# Side-chain swaps in a minibinder against a bacterial nucleotidyl transferase domain

An aspartate on a strand of the target lies at the heart of this site, forming an acidic cluster with neighbouring aspartates. The target is a bacterial polymerase nucleotidyl transferase domain-containing protein, and the binder is a 94-residue minibinder that meets it with strands and loops. All structures and binding effects described here are computed, and none has been measured.

Target sequence: MPADLAYDEKGMGVDETLLNEIVRRVLSVARPDRIILFGSAATGQMTKDSDIDLLIVEPEPPNTRERSVEILHALVDIAYPFDVIVMRTERFERTKRFIGGIAYPANKYGRVIYEAA

Starting binder sequence: GKFHILIKIRLLPDEDDPNDTVFHRILFRIRYPSGTFSYFSIEIPAGPNPDADTLRFILLAVLFGLANGFDVSVEFKDDTVKIKLIRDVDDDDQ

Computed backbone of the complex, before any changes:
Amino acid sequence: MPADLAYDEKGMGVDETLLNEIVRRVLSVARPDRIILFGSAATGQMTKDSDIDLLIVEPEPPNTRERSVEILHALVDIAYPFDVIVMRTERFERTKRFIGGIAYPANKYGRVIYEAA
Amino acid sequence: GKFHILIKIRLLPDEDDPNDTVFHRILFRIRYPSGTFSYFSIEIPAGPNPDADTLRFILLAVLFGLANGFDVSVEFKDDTVKIKLIRDVDDDDQ
């Protein structure tokens, strides 16, 4: 089993402490089946100007747009810019193999930092 | 100090709309010269030509940056547009 930790090379990715805090805060407001880190944070190509891209795969959010705002609010005092997208699990599974949206790069190049049991 | 403004634009489906509409999510991160941050997002329902709306948002951000003395860069990656505006603030304290 993977350690459920993000890729972490010194100075090139998001460290384990930050990832654990992100997961804790997302779980305080949402019930995802997965949290996927994608973009430069997942590929080890972060710079000091990078943001942290999160895809929150949640089976039954009441409203995906409102959920993304709730999660952003939960993350607001972490000193990194976040871009949070909430996607219903059904849509993620249906679209993850088709180029032309965010599910494809998240599935292919992303790193799962949380997965529900 | 410097102002750093990051503007991220994504076109996303509205999963809660049975008509399969789309909207733009525009996320702003502002680093003030003091070193503090603000960030927030707005959501704008897409009009009949969402790609044209994307270009209009890019143009507005670029023109705002140039008119206000920002260095401007635009990057396209993974269906996301990132616009960075960076400006040194005149500092008559030192």

Each variant is built from, and compared with, the best design so far, called the parent. Swaps are always in the binder.

## Y39Q

Binder Y39, on strand 3, rests against the target's L72 and V76. Predicted binding improves with Y39Q, and this variant becomes the parent.

The glutamine trades those hydrophobic contacts for a hydrogen bond to the backbone of target F82. Binder F37 now meets target P81 and binder R29 bonds to the backbone of target D49 and S50, while binder K8 stops packing against target D51. An amide pairs well with exposed backbone, and may let the binder's sheet settle more closely than the bulky ring does.

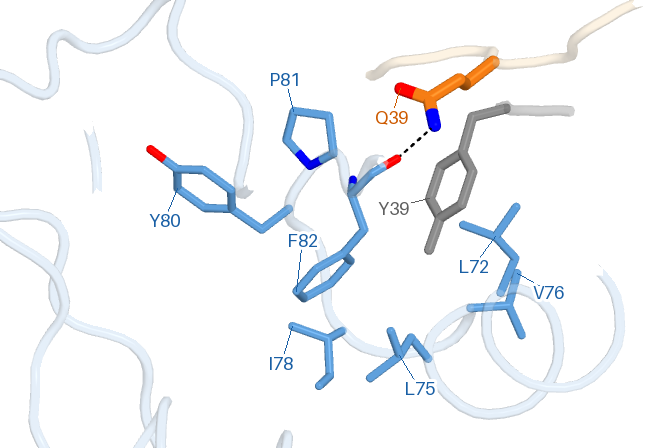
Y39Q, with the old side chain in gray, the new one in orange, and target residues including L72, V76 and F82 in blue. Throughout, dashed lines are the polar contacts of just the one model drawn; the text counts only contacts that most of the models share.

## F23Y and F37N

Binder F23, on strand 2, lies against target R65, and binder F37, on strand 3, against target P81. The computed verdict on F23Y with F37N is that they are inconsequential, so the parent stays.

The tyrosine keeps the contact with target R65, the asparagine finds no lasting partner, and binder K84 gains a salt bridge to target D49. The ring at position 37 seems dispensable here, unless the other changes offset its loss.

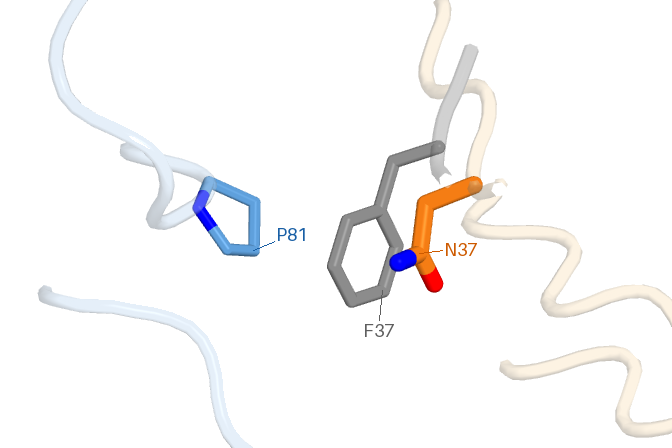
F37N beside target P81.

## K8I and R10M

K8I and R10M replace basic residues on strand 1 with hydrophobic ones. Binder K8 forms salt bridges with target D51, D53 and D83, while binder R10 pairs with target D53 and D83 and leans on F38 and I85. Modelled binding strength is far lower than for the parent, which is kept.

The variant cannot be placed reliably on the target. Leaving the acidic cluster without these countercharges is the likely cause, though the share of each swap is unknown.

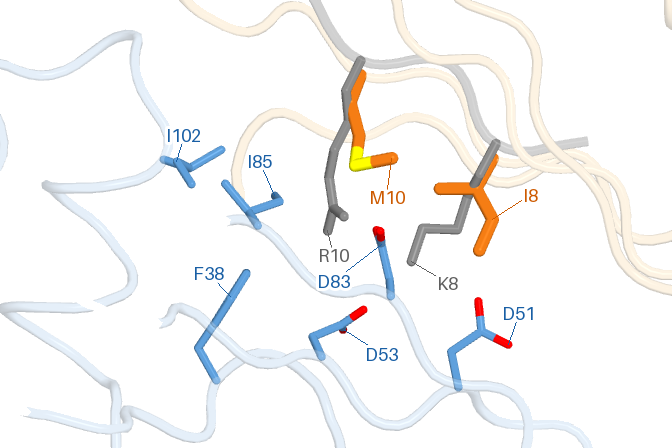
K8I and R10M with target F38, D51, D53, D83 and I85.

## K8N

K8N puts a short, neutral amide in place of the lysine that pairs with target D51, D53 and D83. Its predicted effect is to leave binding about as it is, and the parent is unchanged.

Binder N8 hydrogen-bonds to target D51, and binder L6 comes to rest on target D49. With binder R10 still in place, a polar contact at position 8 appears sufficient in this parent.

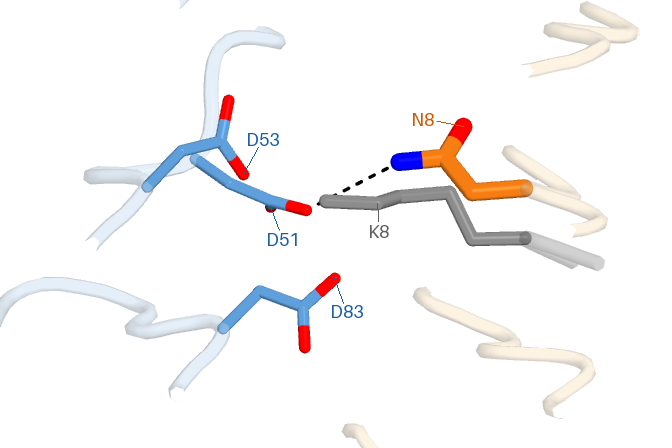
K8N facing target D51, D53 and D83.

## D16Y

Binder D16, in the loop after strand 1, hydrogen-bonds to target N63 and the backbone of T64, and forms a salt bridge with target R88. The D16Y variant's expected affinity decreases, and the swap is dropped.

No dependable bound arrangement emerges, so the tyrosine's contacts are unknown. A large ring probably fits poorly where a small carboxylate is held among polar groups.

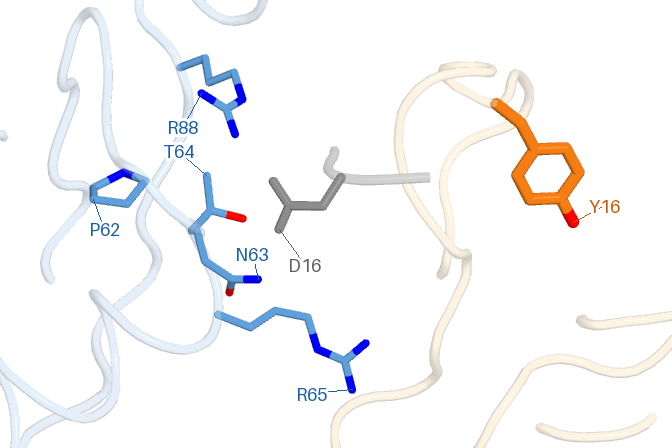
D16Y laid onto the parent's pose, near target N63, T64 and R88.

## D16E and Q39R

D16E lengthens the acid that engages target N63, T64 and R88, and Q39R replaces the glutamine bonded to the backbone of target F82. With the parent as reference, computed affinity is maintained, and neither swap is adopted.

The glutamate keeps the salt bridge and the bond to the backbone of target T64. The arginine still reaches the backbone of target F82 and also lies along P81. Binder L6 and R29 add contacts around target D49, with no evident benefit. Both swaps plausibly pass because they preserve the main polar interactions.

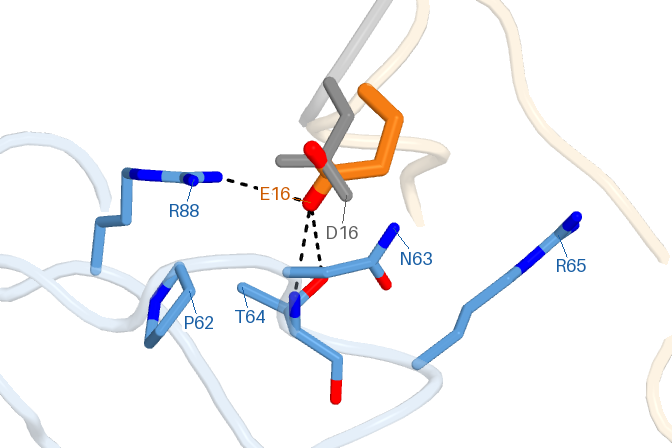
D16E among target N63, T64 and R88.

## D16N

D16N keeps the shape of the aspartate but removes the charge that pairs with target R88. Binding holds in the prediction, and the parent remains.

Binder N16 still hydrogen-bonds to target N63 but lets go of T64 and R88. Packing is also lost between binder K8 and target D83, and between binder E15 and target M87. A compact polar group seems to matter more at position 16 than the charge.

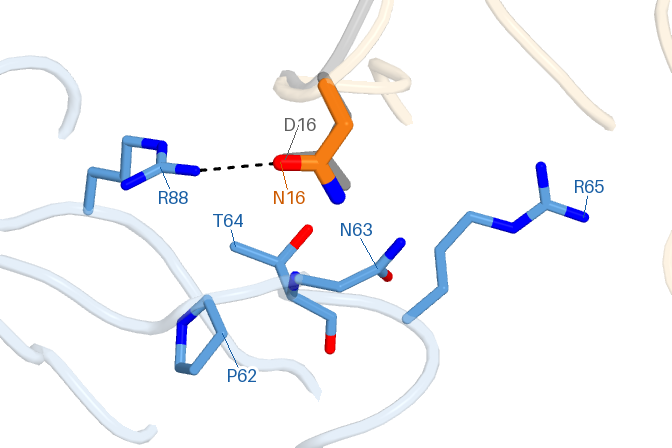
D16N alongside target N63, T64 and R88.

## F23Y

F23Y, now alone, adds a hydroxyl to the ring that lies on target R65. The swap is judged inconsequential for modelled binding and is not carried forward.

The tyrosine rests on the same arginine and gains no hydrogen bond, which suggests that either ring serves.

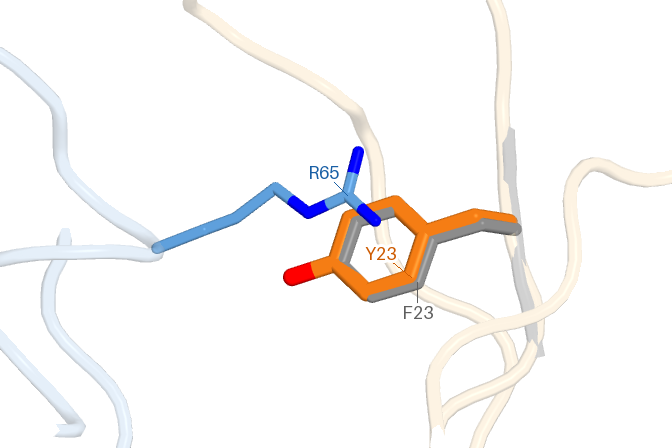
F23Y against target R65.

## D16N and T36S

D16N again alters the aspartate facing target N63, T64 and R88, while T36S trims a strand 3 residue that has no persistent contact with the target. Predicted binding strength seems level with that of the parent, which is retained.

The asparagine merely rests against target N63, and the serine remains unengaged. This supports the idea that an amide can stand in for the acid at position 16.

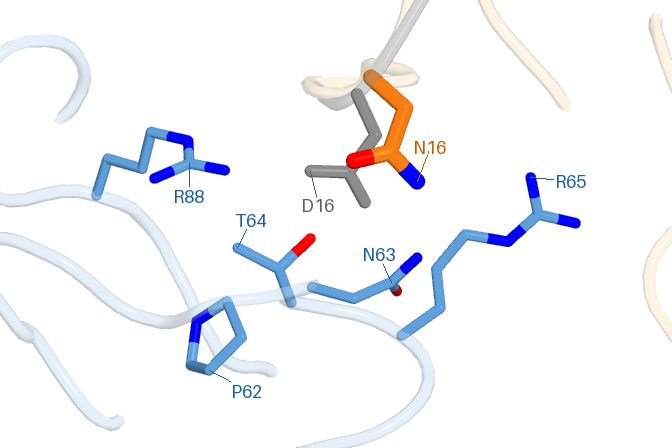
D16N near the target's P62 to R65 segment and R88.

## H4R and D79A

Binder H4, on strand 1, touches target D49. Binder D79, in a loop, sits against target G100 and hydrogen-bonds to the backbone of G101. What H4R and D79A together do to predicted binding is strengthen it greatly, and the variant becomes the parent.

The arginine adds a salt bridge to target D49, and the alanine nestles against target G101 and I102. Binder R29 gains a salt bridge to target D51 and loses its bond to S50. Better charge pairing with the acidic loop could explain the gain, as could replacing a carboxylate with a methyl group beside an isoleucine. Neither swap is tested alone, so the credit belongs to the pair.

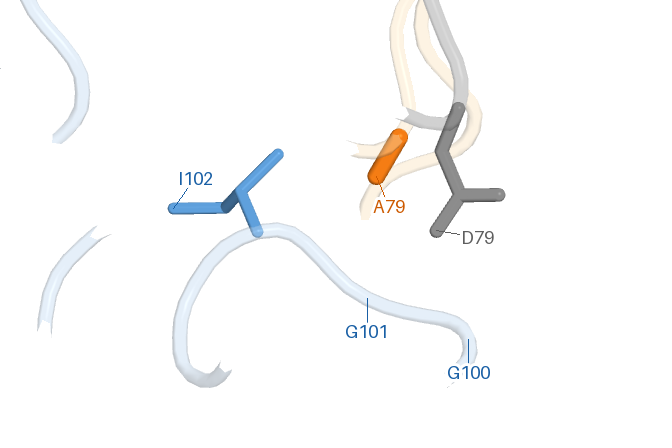
D79A beside target G100, G101 and I102.

## D16N and Q39Y

D16N neutralizes the acid paired with target R88, and Q39Y restores tyrosine where glutamine bonds to the backbone of target F82. The variant's computed affinity decreases, so the parent stands.

Binder N16 holds only target N63, binder Y39 touches target P81 without the backbone bond, and binder R29 loses its salt bridge to target D51. Since D16N was tolerated earlier and Y39Q was favorable, the tyrosine is the likelier cause, although it is not isolated in this parent.

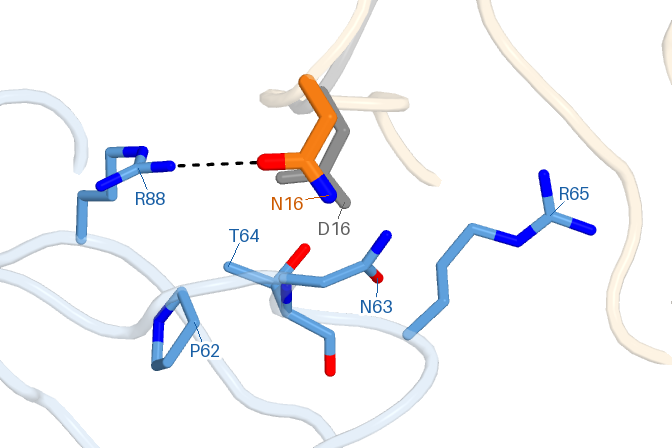
D16N with target N63, T64, R65 and R88.

## R29I

Binder R29, on strand 2, bonds to the backbone of target D49, pairs with D51 and lies against P81. Following R29I, modelled affinity increases relative to the parent, and the variant takes its place.

The isoleucine packs against target D51 and P81. Binder R31 now bonds to the backbone of target D49, and binder K8 regains its packing on target D51. A compact, branched side chain may fit this spot better while a neighbouring arginine takes over the backbone bond, which would explain why giving up a salt bridge can pay.

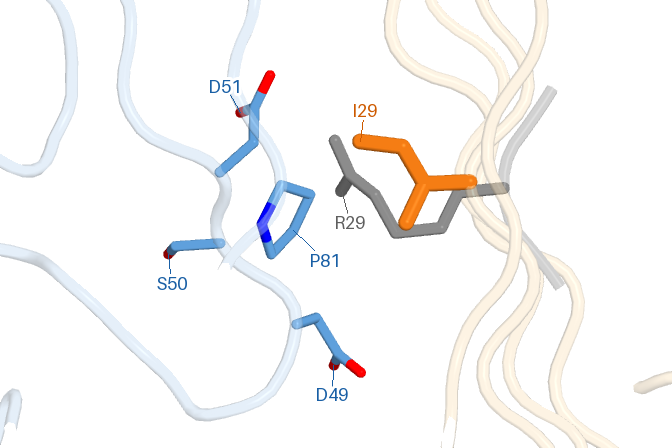
R29I with target D49, S50, D51 and P81.

## L6R

Binder L6, on strand 1, only grazes target D49 and D51. Binding with L6R is predicted to hold, and the parent keeps its leucine.

The arginine bonds to the backbone of target D49 and forms a salt bridge with D51, while binder E15 loses its salt bridge to target R88. The changes may cancel, or the acidic loop may already have enough basic partners.

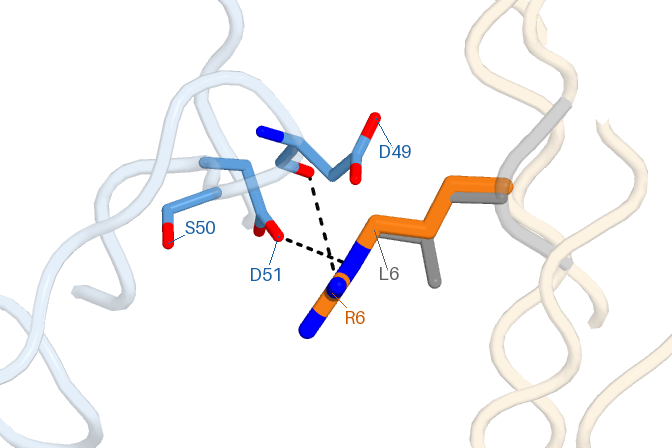
L6R next to target D49, S50 and D51.

## E15L and R25V

Binder E15, in the loop after strand 1, forms salt bridges with target R88 and R91 and bonds to the R88 backbone. Binder R25, on strand 2, pairs with target D83 and bonds to the backbone of V84. The predicted verdict on E15L with R25V is strongly detrimental, and both are discarded.

The variant has no trustworthy placement on the target. Aliphatic side chains can supply neither the charges nor the hydrogen bonds, which probably explains the loss, but either swap could dominate.

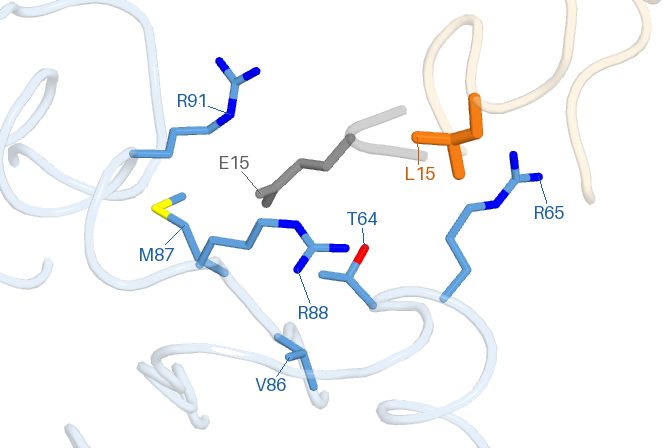
E15L superposed on the parent's pose, with target T64, R88 and R91.

## K8N with R4, I29 and A79 in the binder

K8N returns in the current parent, where the lysine packs against target D51 and pairs with D51, D53 and D83. Expected binding strength is lower than for the parent, so the lysine stays.

As before, the asparagine hydrogen-bonds only to target D51, yet this time there is a cost. One possibility is that, without binder R29 nearby, the acidic cluster relies more on the lysine. Tolerance of a swap in one parent need not carry over to another.

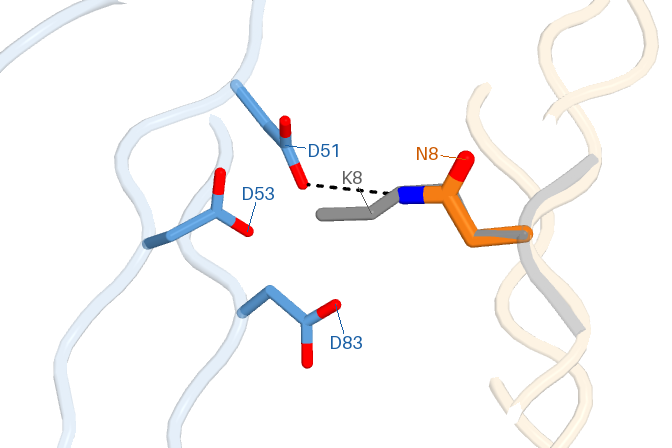
K8N amid target D51, D53 and D83.

## K84R

Binder K84, on strand 5, makes only glancing contact with target D49. The computed effect of K84R is to leave binding as it is, and the swap is not kept.

The arginine is just as marginal, so this position seems peripheral with either basic residue.

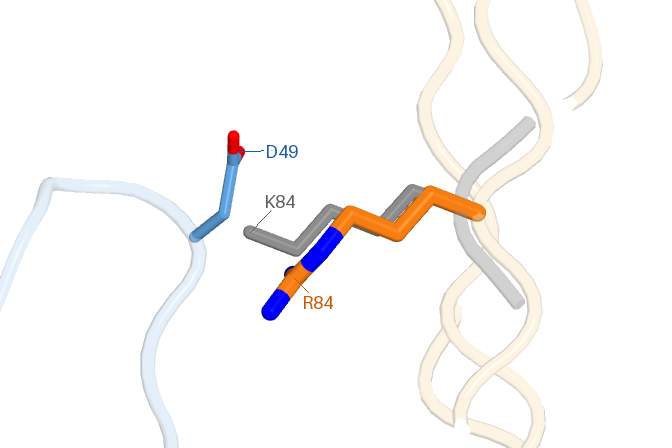
K84R near target D49.

## I29E

I29E puts an acid where the isoleucine rests on target D51 and P81. The variant's predicted affinity decreases, and the parent is retained.

The glutamate loses target P81 and brings its negative charge close to D51. Repulsion and lost packing likely outweigh the contacts that binder L6 and K84 gain with target D49.

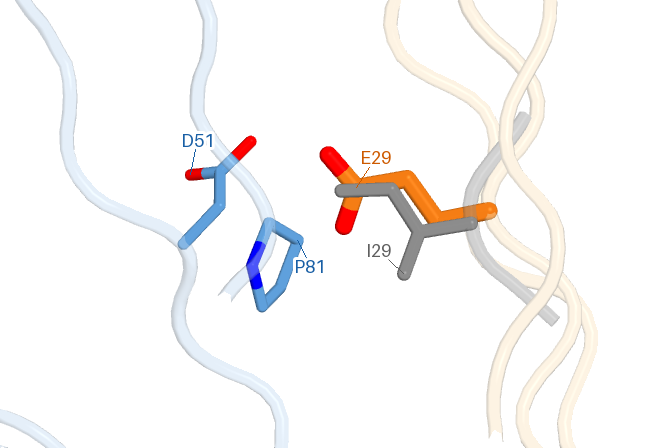
I29E with target D51 and P81.

## D16L and I29L

D16L replaces the aspartate held by target N63, T64 and R88, and I29L shifts the branch point of the side chain touching target D51 and P81. Relative to the parent, modelled affinity decreases, and neither swap is carried forward.

Binder L16 makes no stable contact, and binder L29 touches only target P81. Binder R4 also stops packing on target D49, and binder E15 loses its bond to the backbone of target R88. Losing a compact polar group at position 16 would fit the earlier variants, though I29L may contribute.

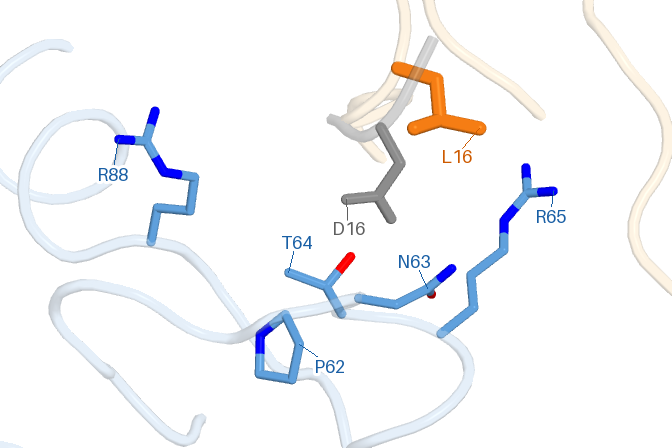
D16L beside target N63, T64 and R88.

## R10F

Binder R10 lies against target F38 and I85 and forms salt bridges with D53 and D83. Predicted binding worsens with R10F, and the arginine is kept.

The ring packs against target D83 and I85, but the salt bridges and the F38 contact disappear. Arginine probably suits this mixed surface because it offers both a long stem for packing and a charged tip.

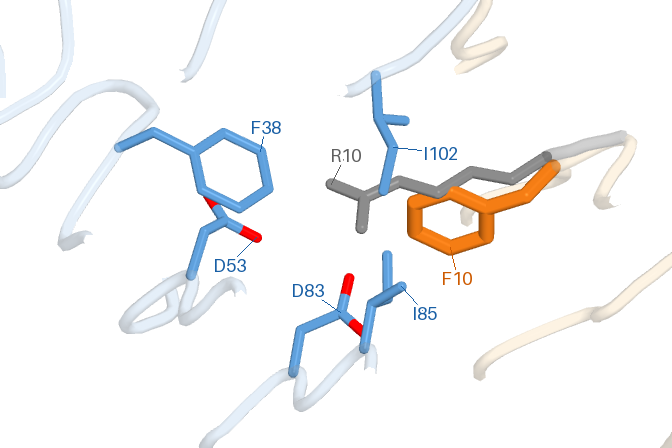
R10F among target F38, D53, D83 and I85.

## The resulting design

The best design overall carries H4R, R29I, Y39Q and D79A. It is predicted to bind far better than the starting design, and its interface is modelled with confidence.

Final binder sequence: GKFRILIKIRLLPDEDDPNDTVFHRILFIIRYPSGTFSQFSIEIPAGPNPDADTLRFILLAVLFGLANGFDVSVEFKDATVKIKLIRDVDDDDQ

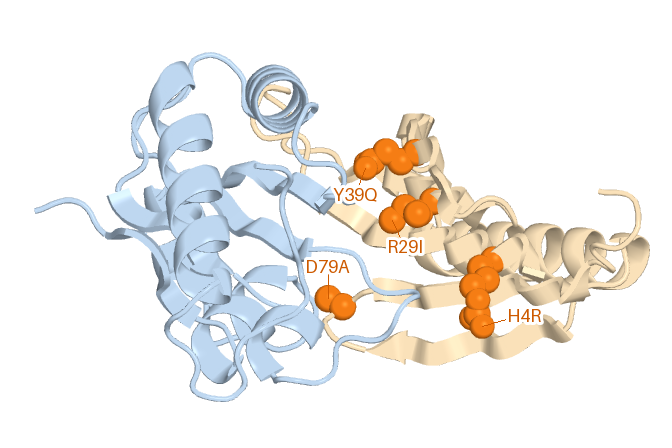
The whole final complex, with the target in pale blue, the binder in pale orange and the side chains that differ from the start as orange spheres.

## What the target wants from a binder

The predictions favor basic side chains facing the target's D49, D51, D53 and D83, supplied by binder R4, K8, R10 and R25. Around the target's N63, T64, R88 and R91 they favor an acidic, polar loop, with glutamate at binder position 15 and aspartate at 16, where asparagine or glutamate can also serve. The evidence for positions 4, 15 and 25 comes only from paired swaps.

They also favor isoleucine at binder position 29 against target D51 and P81, and a side chain such as glutamine at binder position 39 that can bond to the backbone of target F82. Alanine at binder position 79, beside target I102, is favored in combination with binder R4.

The changes to avoid, by these predictions, are hydrophobic replacements for the binder's charged anchors at 8, 10, 15, 16 and 25, an acid at 29 and tyrosine at 39. Even a neutral amide at 8 is costly in the final design. Arginine at 6 or 84 and tyrosine at 23 bring no expected gain.